# Fitting a minibinder to a Cyclobacterium YdeI protein

How does a small helical protein grip a surface that is both greasy and charged? This site mixes aromatic rings and methionines with lysines, arginines and glycine-rich loops, so a binder has to bury hydrophobic surface without stranding polar groups. The target is a Cyclobacterium protein of the bacteriocin-protection, YdeI or OmpD-associated family.

Target sequence: MADSWNRANPPLENMVVHPYVTPLVDQLKVLEKFPGKGGWTYVSLPEVPYENRFPFGMLRVCGSLDGYELGTVRLMPKGKRELFLPVNAGIRKALGKEAGAEVRVKLYKVPTPTAIPEELLACFRDSPGSLERFRSLSLQKQTLYLEDMEDAKTPEKQAAVILRLLRLLEKLSS

Starting minibinder, 64 residues: QEYSDEEIRLARYLKAFNDDVSEEAILRFLEKNGGSTTELMKEIFENGEPKISAIFEAIEDFVQ

Computed backbone of the complex, before any changes:
Amino acid sequence: MADSWNRANPPLENMVVHPYVTPLVDQLKVLEKFPGKGGWTYVSLPEVPYENRFPFGMLRVCGSLDGYELGTVRLMPKGKRELFLPVNAGIRKALGKEAGAEVRVKLYKVPTPTAIPEELLACFRDSPGSLERFRSLSLQKQTLYLEDMEDAKTPEKQAAVILRLLRLLEKLSS
Amino acid sequence: QEYSDEEIRLARYLKAFNDDVSEEAILRFLEKNGGSTTELMKEIFENGEPKISAIFEAIEDFVQ
Repeated sequence: MADSWNRANPPLENMVVHPYVTPLVDQLKVLEKFPGKGGWTYVSLPEVPYENRFPFGMLRVCGSLDGYELGTVRLMPKGKRELFLPVNAGIRKALGKEAGAEVRVKLYKVPTPTAIPEELLACFRDSPGSLERFRSLSLQKQTLYLEDMEDAKTPEKQAAVILRLLRLLEKLSS
Repeated sequence: QEYSDEEIRLARYLKAFNDDVSEEAILRFLEKNGGSTTELMKEIFENGEPKISAIFEAIEDFVQ
């Protein structure tokens, strides 16, 4: 039983294992389908607390559906502070399931980044006062950009995040 | 391309509702056709999924 956790959710190298890492969700859920064009499939997660500090109302999670690993994904608001997990066609194909079927949902919160990555820190060093202005942003805004940096998997995407942030910070300096 | 924080927020939210349209296509649509993103978000929260569906019909027409 303990080994299945590590196989499904292997520790990331250099990741500090927090003693309070418990599942946000570990339940059977029914795949639901939004009515209308496109027929989006999802699971409702009302038990996950919504917090105003979530960037864009979204919460980064990881885990699995029926043991199929999701990687890092986001829970999304569907109005009235209720969160849901989109279950796209690729996932449904891997599960062999469609709306109406049950899935075992096991999800964990992805740790909120607190360190400024070196790529961004170097840019702050080249722009006097920018680090102080970044730290003066709301915690939600700081979290937004740190998460965007973690999610940016190419140099081009990283540069786009940095440029948007630096432009915001320049406006604050006037 | 340079997009406002509000456009990025809305595009990321909208992306959750459509597997086929890229986030970049949504962003380009919002930049050219979104008007006030604050007003659009209000309409989405007030009208829900019918408004989201209408937005994606418009995005699909825009990207043709």

Nothing here is measured: all structures and binding effects are computational predictions. Each candidate is compared with its parent, the best design so far. Target residues are labelled as such, and all others belong to the binder.

## 1. Ile8Met

Ile8Met makes no predicted difference to complex formation. It puts a flexible hydrophobic side chain in place of a branched one in helix 1, but neither design has a reliable pose. The parent stays.

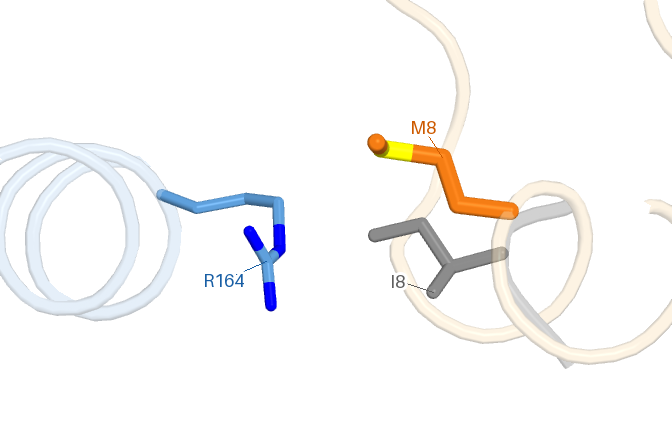
Ile8Met beside target Arg164, with the old side chain gray, the new one orange and the target blue. These views use one predicted model apiece and draw its polar contacts as dashes; the text counts only contacts that most of the models share.

## 2. Asp19Leu

In mutant Asp19Leu, predicted binding is diminished. This loop position trades a carboxylate for hydrocarbon, though without a trustworthy pose no contact explains the decline. Asp19 is retained.

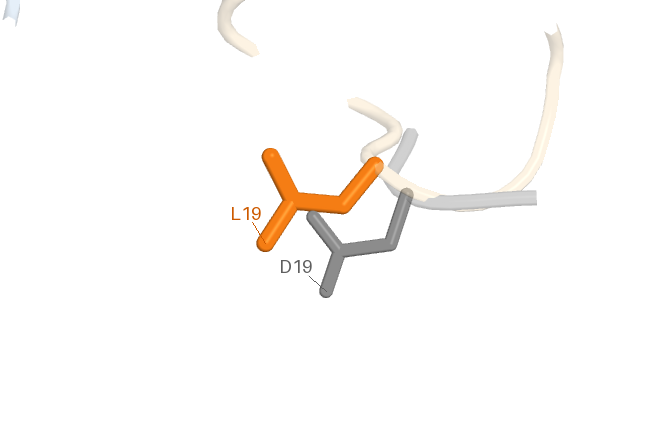
Asp19Leu, with the old binder laid onto the new pose.

## 3. Tyr3Phe

Against the parent, the Tyr3Phe variant's predicted binding is equivalent. Removing the hydroxyl from this residue in the opening loop leaves the docking unresolved, and the mutation is dropped.

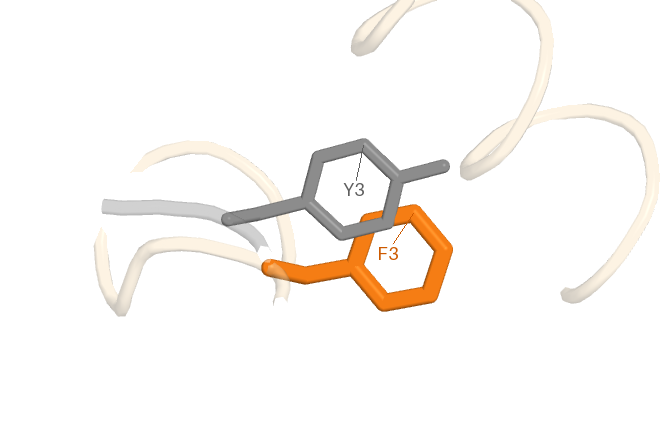
A close-up of Tyr3Phe.

## 4. Glu2Asp + Glu60Arg

Introduce Glu2Asp + Glu60Arg and you get no real shift in predicted binding. One shortens a loop acid, and the other reverses a charge in helix 4. The pose remains uncertain and neither is kept.

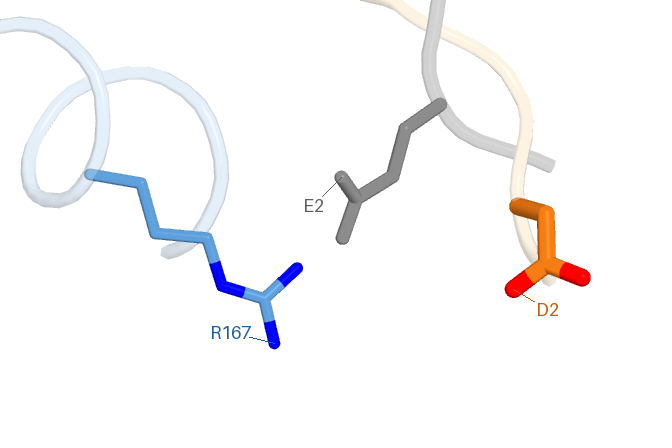
Glu2Asp beside target Arg167.

## 5. Ala16Ile + Ile52Leu

Ala16Ile + Ile52Leu has little predicted consequence for complex formation. Extra bulk in helix 1 and altered branching in helix 4 produce no convincing pose, so the parent stands.

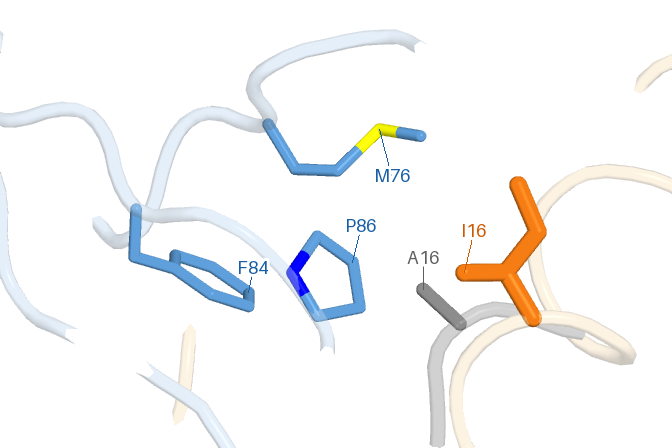
Ala16Ile with target Met76, Phe84 and Pro86.

## 6. Tyr13Glu + Asp19Tyr

In mutant Tyr13Glu + Asp19Tyr, modelled binding is diminished. Helix 1 exchanges a ring for an acid while the following loop does the reverse. No dependable contacts apportion the loss, and both mutations are discarded.

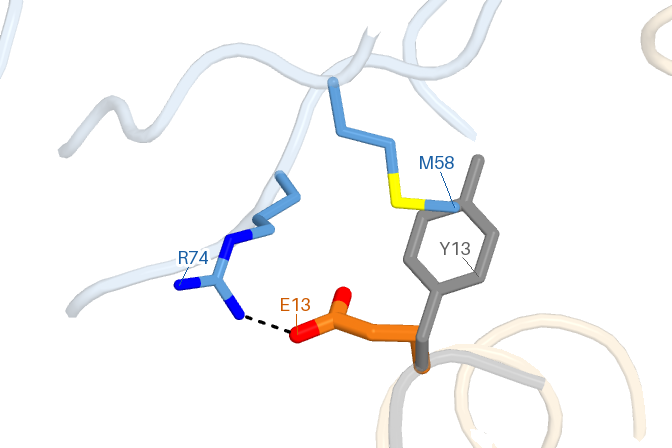
Tyr13Glu near target Met58 and Arg74, with the old binder laid onto the new pose.

## 7. Asp20Glu

The Asp20Glu variant is predicted to bind better, and it becomes the parent. Lengthening this loop acid by one methylene comes with a pose that can be interpreted. Glu20 itself makes no consistent target contact, so the gain is unexplained.

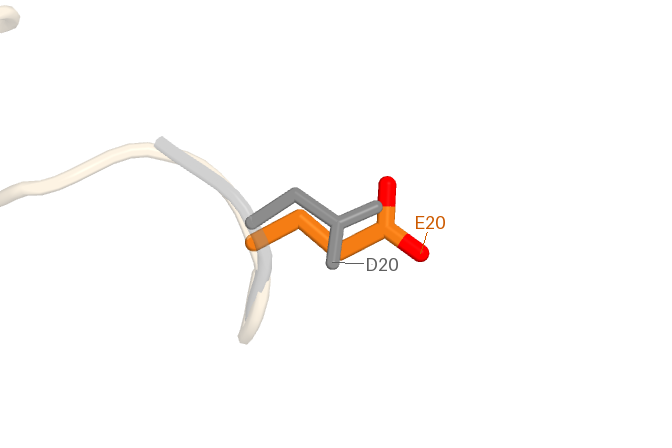
Asp20Glu, with the old binder superimposed on the new pose.

## 8. Gly48Pro

Introduce Gly48Pro and predicted binding hardly moves. Gly48, in a loop, grazes target Lys37 through Trp40, whereas the more rigid proline rests against target Gly79 in a different pose. That arrangement offers no apparent advantage, and glycine stays.

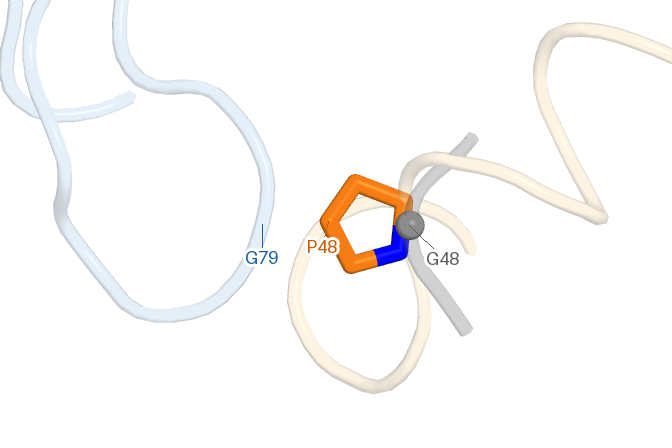
Gly48Pro beside target Gly79, with the old binder laid onto the new pose.

## 9. Phe17Ile + Ser53Asp

Phe17Ile + Ser53Asp brings a large predicted gain in complex formation, and both are carried forward. In helix 1, Phe17 lies against target Trp40 and Pro86. Isoleucine keeps these and adds target Phe84. In helix 4, Ser53 has no steady partner, but aspartate meets target Gly36 and hydrogen-bonds to target Trp40 and the backbone of target Lys37 and Gly38. Carboxylates suit such loops because they can accept bonds from several NH groups at once.

The pose also shifts: Arg9 bonds to the backbone of target Phe56, Tyr13 reaches target Pro77, and Asn18 meets target Trp40 as Glu49 leaves it. This candidate alone cannot divide the credit.

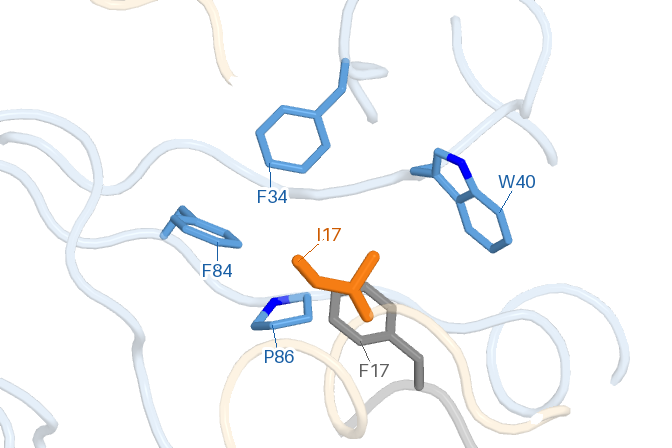
Phe17Ile among target Phe34, Trp40, Phe84 and Pro86.

## 10. Glu2Tyr

In mutant Glu2Tyr, predicted binding is enhanced, giving a new parent. Glutamate only brushes target Arg167, while tyrosine packs against target Leu163 and Arg167. The ring probably helps by offering a broad face to both side chains. Elsewhere, Ala16 gains target Met76 and Tyr13 loses target Pro77.

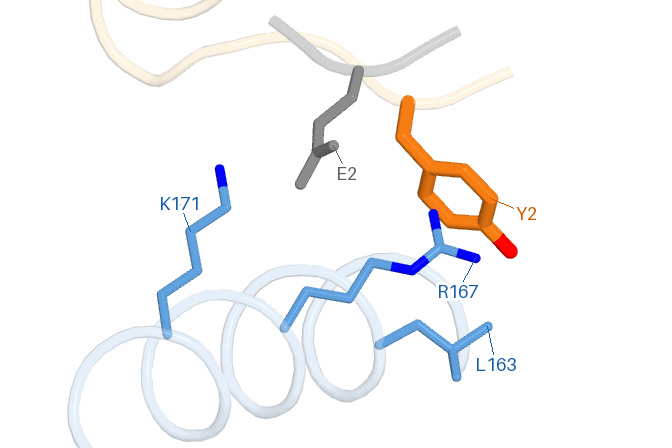
Glu2Tyr with target Leu163, Arg167 and Lys171.

## 11. Gly48Pro

Against this parent, the Gly48Pro variant's predicted binding is far worse, and it is dropped. Either residue merely skims target Gly79, but helix 1 rearranges its contacts. Asp5 and Ile8 leave target Phe56, and Arg9 loses its backbone bond there. Leu10 and Tyr13 meet that ring instead. A mutation that is neutral in candidate 8 may be costly here because it disturbs the interface formed since.

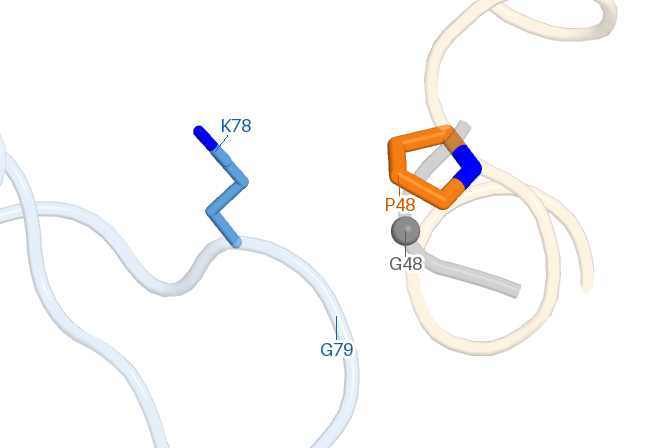
Gly48Pro beside target Lys78 and Gly79.

## 12. Asp19Thr + Ile52Leu

Introduce Asp19Thr + Ile52Leu and you get a steep decline in predicted binding. Asp19 sits against target Asn88 and Ala89 and hydrogen-bonds to the backbone of target Ala89 and Gly90, at the start of a helix, where negative charge is generally welcome. Threonine retains only the contact with target Asn88.

Either residue at 52 touches target Phe34 and Trp40, so the lost hydrogen bonds are the likelier cause, although Ile17 also loses target Phe34. The parent stays.

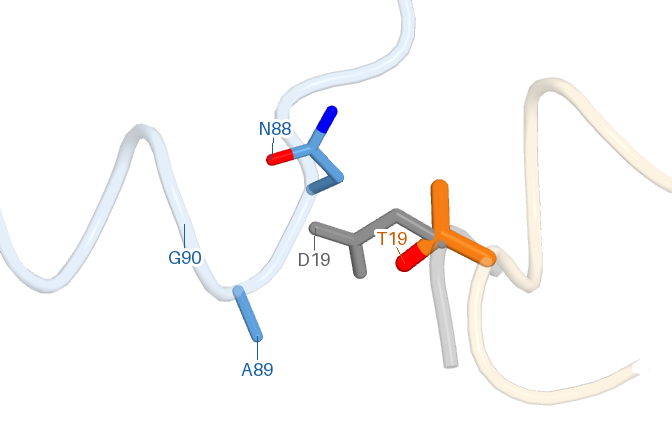
Asp19Thr with target Asn88, Ala89 and Gly90.

## 13. Asp5Gln + Ile17Asp

Asp5Gln + Ile17Asp means a large predicted loss for complex formation. In the parent's helix 1, Asp5 touches target Phe56, forms a salt bridge with target Lys141 and hydrogen-bonds to target Tyr145, while Ile17 nestles among the target's hydrophobic rings. The candidate has no credible pose. Removing a paired charge and forcing another into a greasy patch could each hurt, and neither is kept.

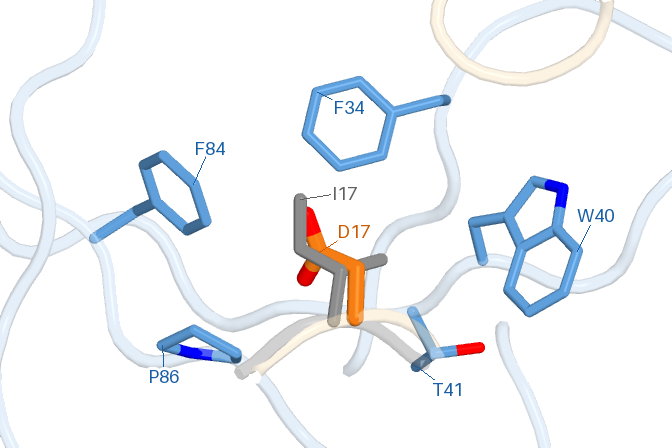
Ile17Asp laid onto the parent's pose, with target Phe34, Trp40, Phe84 and Pro86.

## 14. Ile17Phe

In mutant Ile17Phe, computed binding is sharply diminished, so isoleucine stays. This reversion isolates position 17. Both side chains touch target Phe34, Trp40, Phe84 and Pro86, but with phenylalanine, Ile8 loses target Phe56, Ala16 loses target Met76 and Asp19 loses its bond to target Ala89. The larger ring seems to keep the rest of the binder from seating.

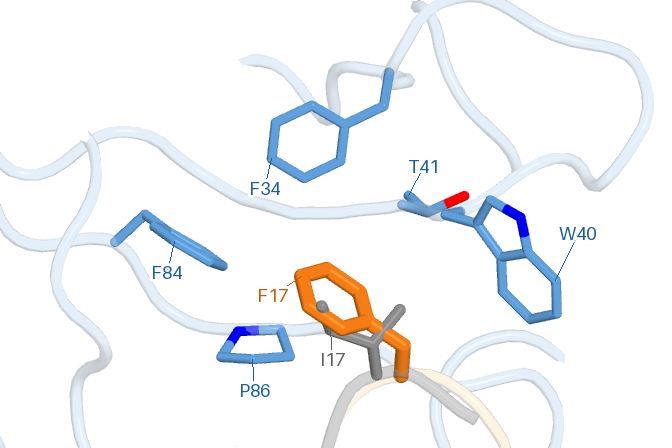
Ile17Phe among target Phe34, Trp40, Phe84 and Pro86.

## 15. Arg12Asn + Phe56Ile

The Arg12Asn + Phe56Ile variant is predicted to bind far worse than the parent, and is rejected. Arg12, in helix 1, lies along target Met58 and Arg74 and forms a salt bridge with target Asp148, despite the nearby positive charges of target Arg74 and Arg164. The short, neutral asparagine holds none of these contacts. In helix 4, binder residue 56 touches target Trp40 either way.

As the pose shifts, Arg9 takes over the salt bridge, Asp5 loses target Lys141, and Asp5 and Ile8 leave target Phe56. Arg12 may keep helix 1 in register, though Phe56Ile could share the blame.

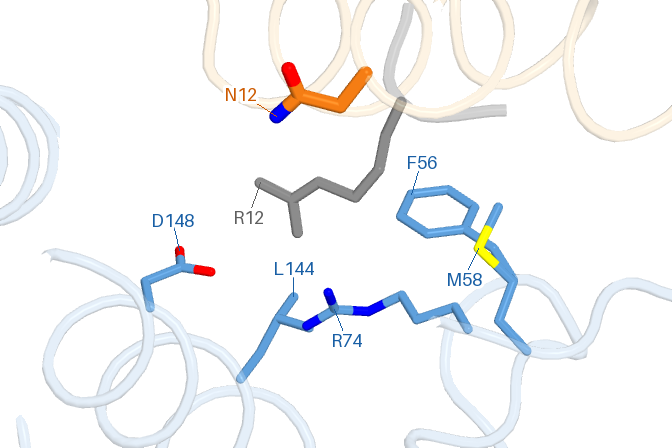
Arg12Asn with target Phe56, Met58, Arg74, Leu144 and Asp148.

## 16. Ile8Val + Ile52Leu

Introduce Ile8Val + Ile52Leu and you get an improvement in predicted binding, and a new parent. Residue 8 still touches target Phe56 and Arg164, and residue 52 still touches target Phe34 and Trp40. Ala16 even loses target Met76, and Ile17 loses target Phe34. A subtly better fit is possible, but the contacts do not explain the gain.

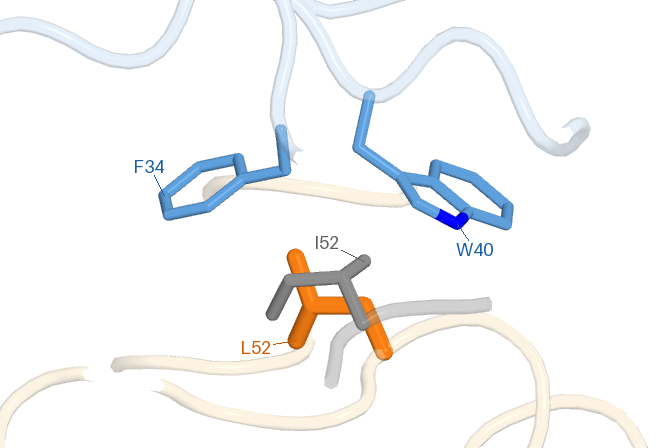
Ile52Leu beside target Phe34 and Trp40.

## 17. Arg12Lys + Tyr13Gln

Arg12Lys + Tyr13Gln brings a predicted loss in complex formation, so the parent stands. Lysine preserves arginine's charge but none of its steady contacts. Tyr13 rests on target Met76 and Phe84, whereas glutamine meets target Met58, Arg74 and Met76. The pose shifts, Arg9 again claims target Asp148, and Asp5 and Val8 leave target Phe56. The echo of candidate 15 suggests that arginine's reach and shape matter, though neither candidate changes it alone.

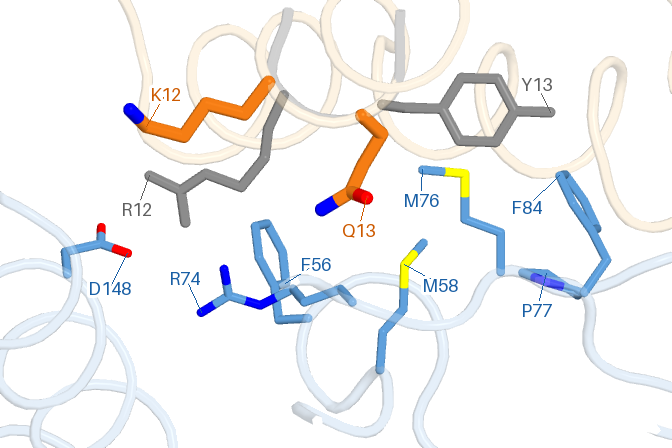
Arg12Lys + Tyr13Gln with target residues including Met58, Arg74, Met76, Phe84 and Asp148.

## What this target wants

The best design is candidate 16, predicted to bind far better than the start through a confidently modelled interface. It carries Glu2Tyr + Ile8Val + Phe17Ile + Asp20Glu + Ile52Leu + Ser53Asp.

Final sequence: QYYSDEEVRLARYLKAINDEVSEEAILRFLEKNGGSTTELMKEIFENGEPKLDAIFEAIEDFVQ

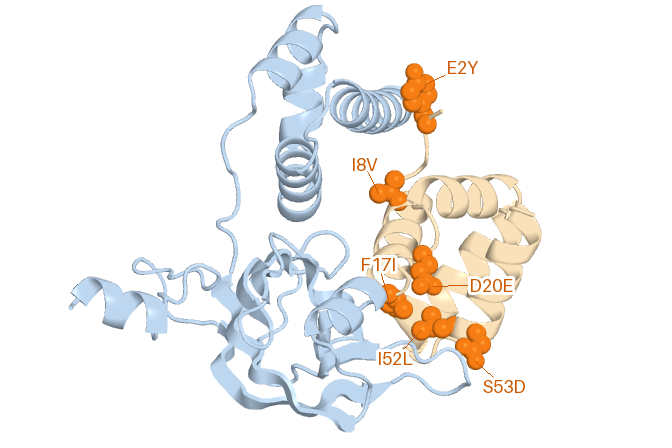
The final complex, with the target pale blue, the binder pale orange and the mutated side chains as orange spheres.

The predictions favor hydrophobic side chains sized to fit around target Trp40. The clearest case is Ile17, accompanied by Leu52 and binder Phe56. They also favor an aromatic residue at 2 against target Leu163 and Arg167, while a compact Val8 meets target Phe56 and Tyr13 covers target Met76 and Phe84.

Around this packing, the favored design has aspartates at 19 and 53 to accept target backbone hydrogen bonds, Asp5 to pair with target Lys141 and Arg164, Arg9 for the backbone of target Phe56, and Arg12 for target Asp148. Glutamate is preferred at 20 for no evident reason.

The predictions argue against phenylalanine at 17, proline at 48 in this pose, and replacing Asp19. More tentatively, since those mutations come paired with others, they also disfavor an acid at 17 and giving up Arg12, even for lysine.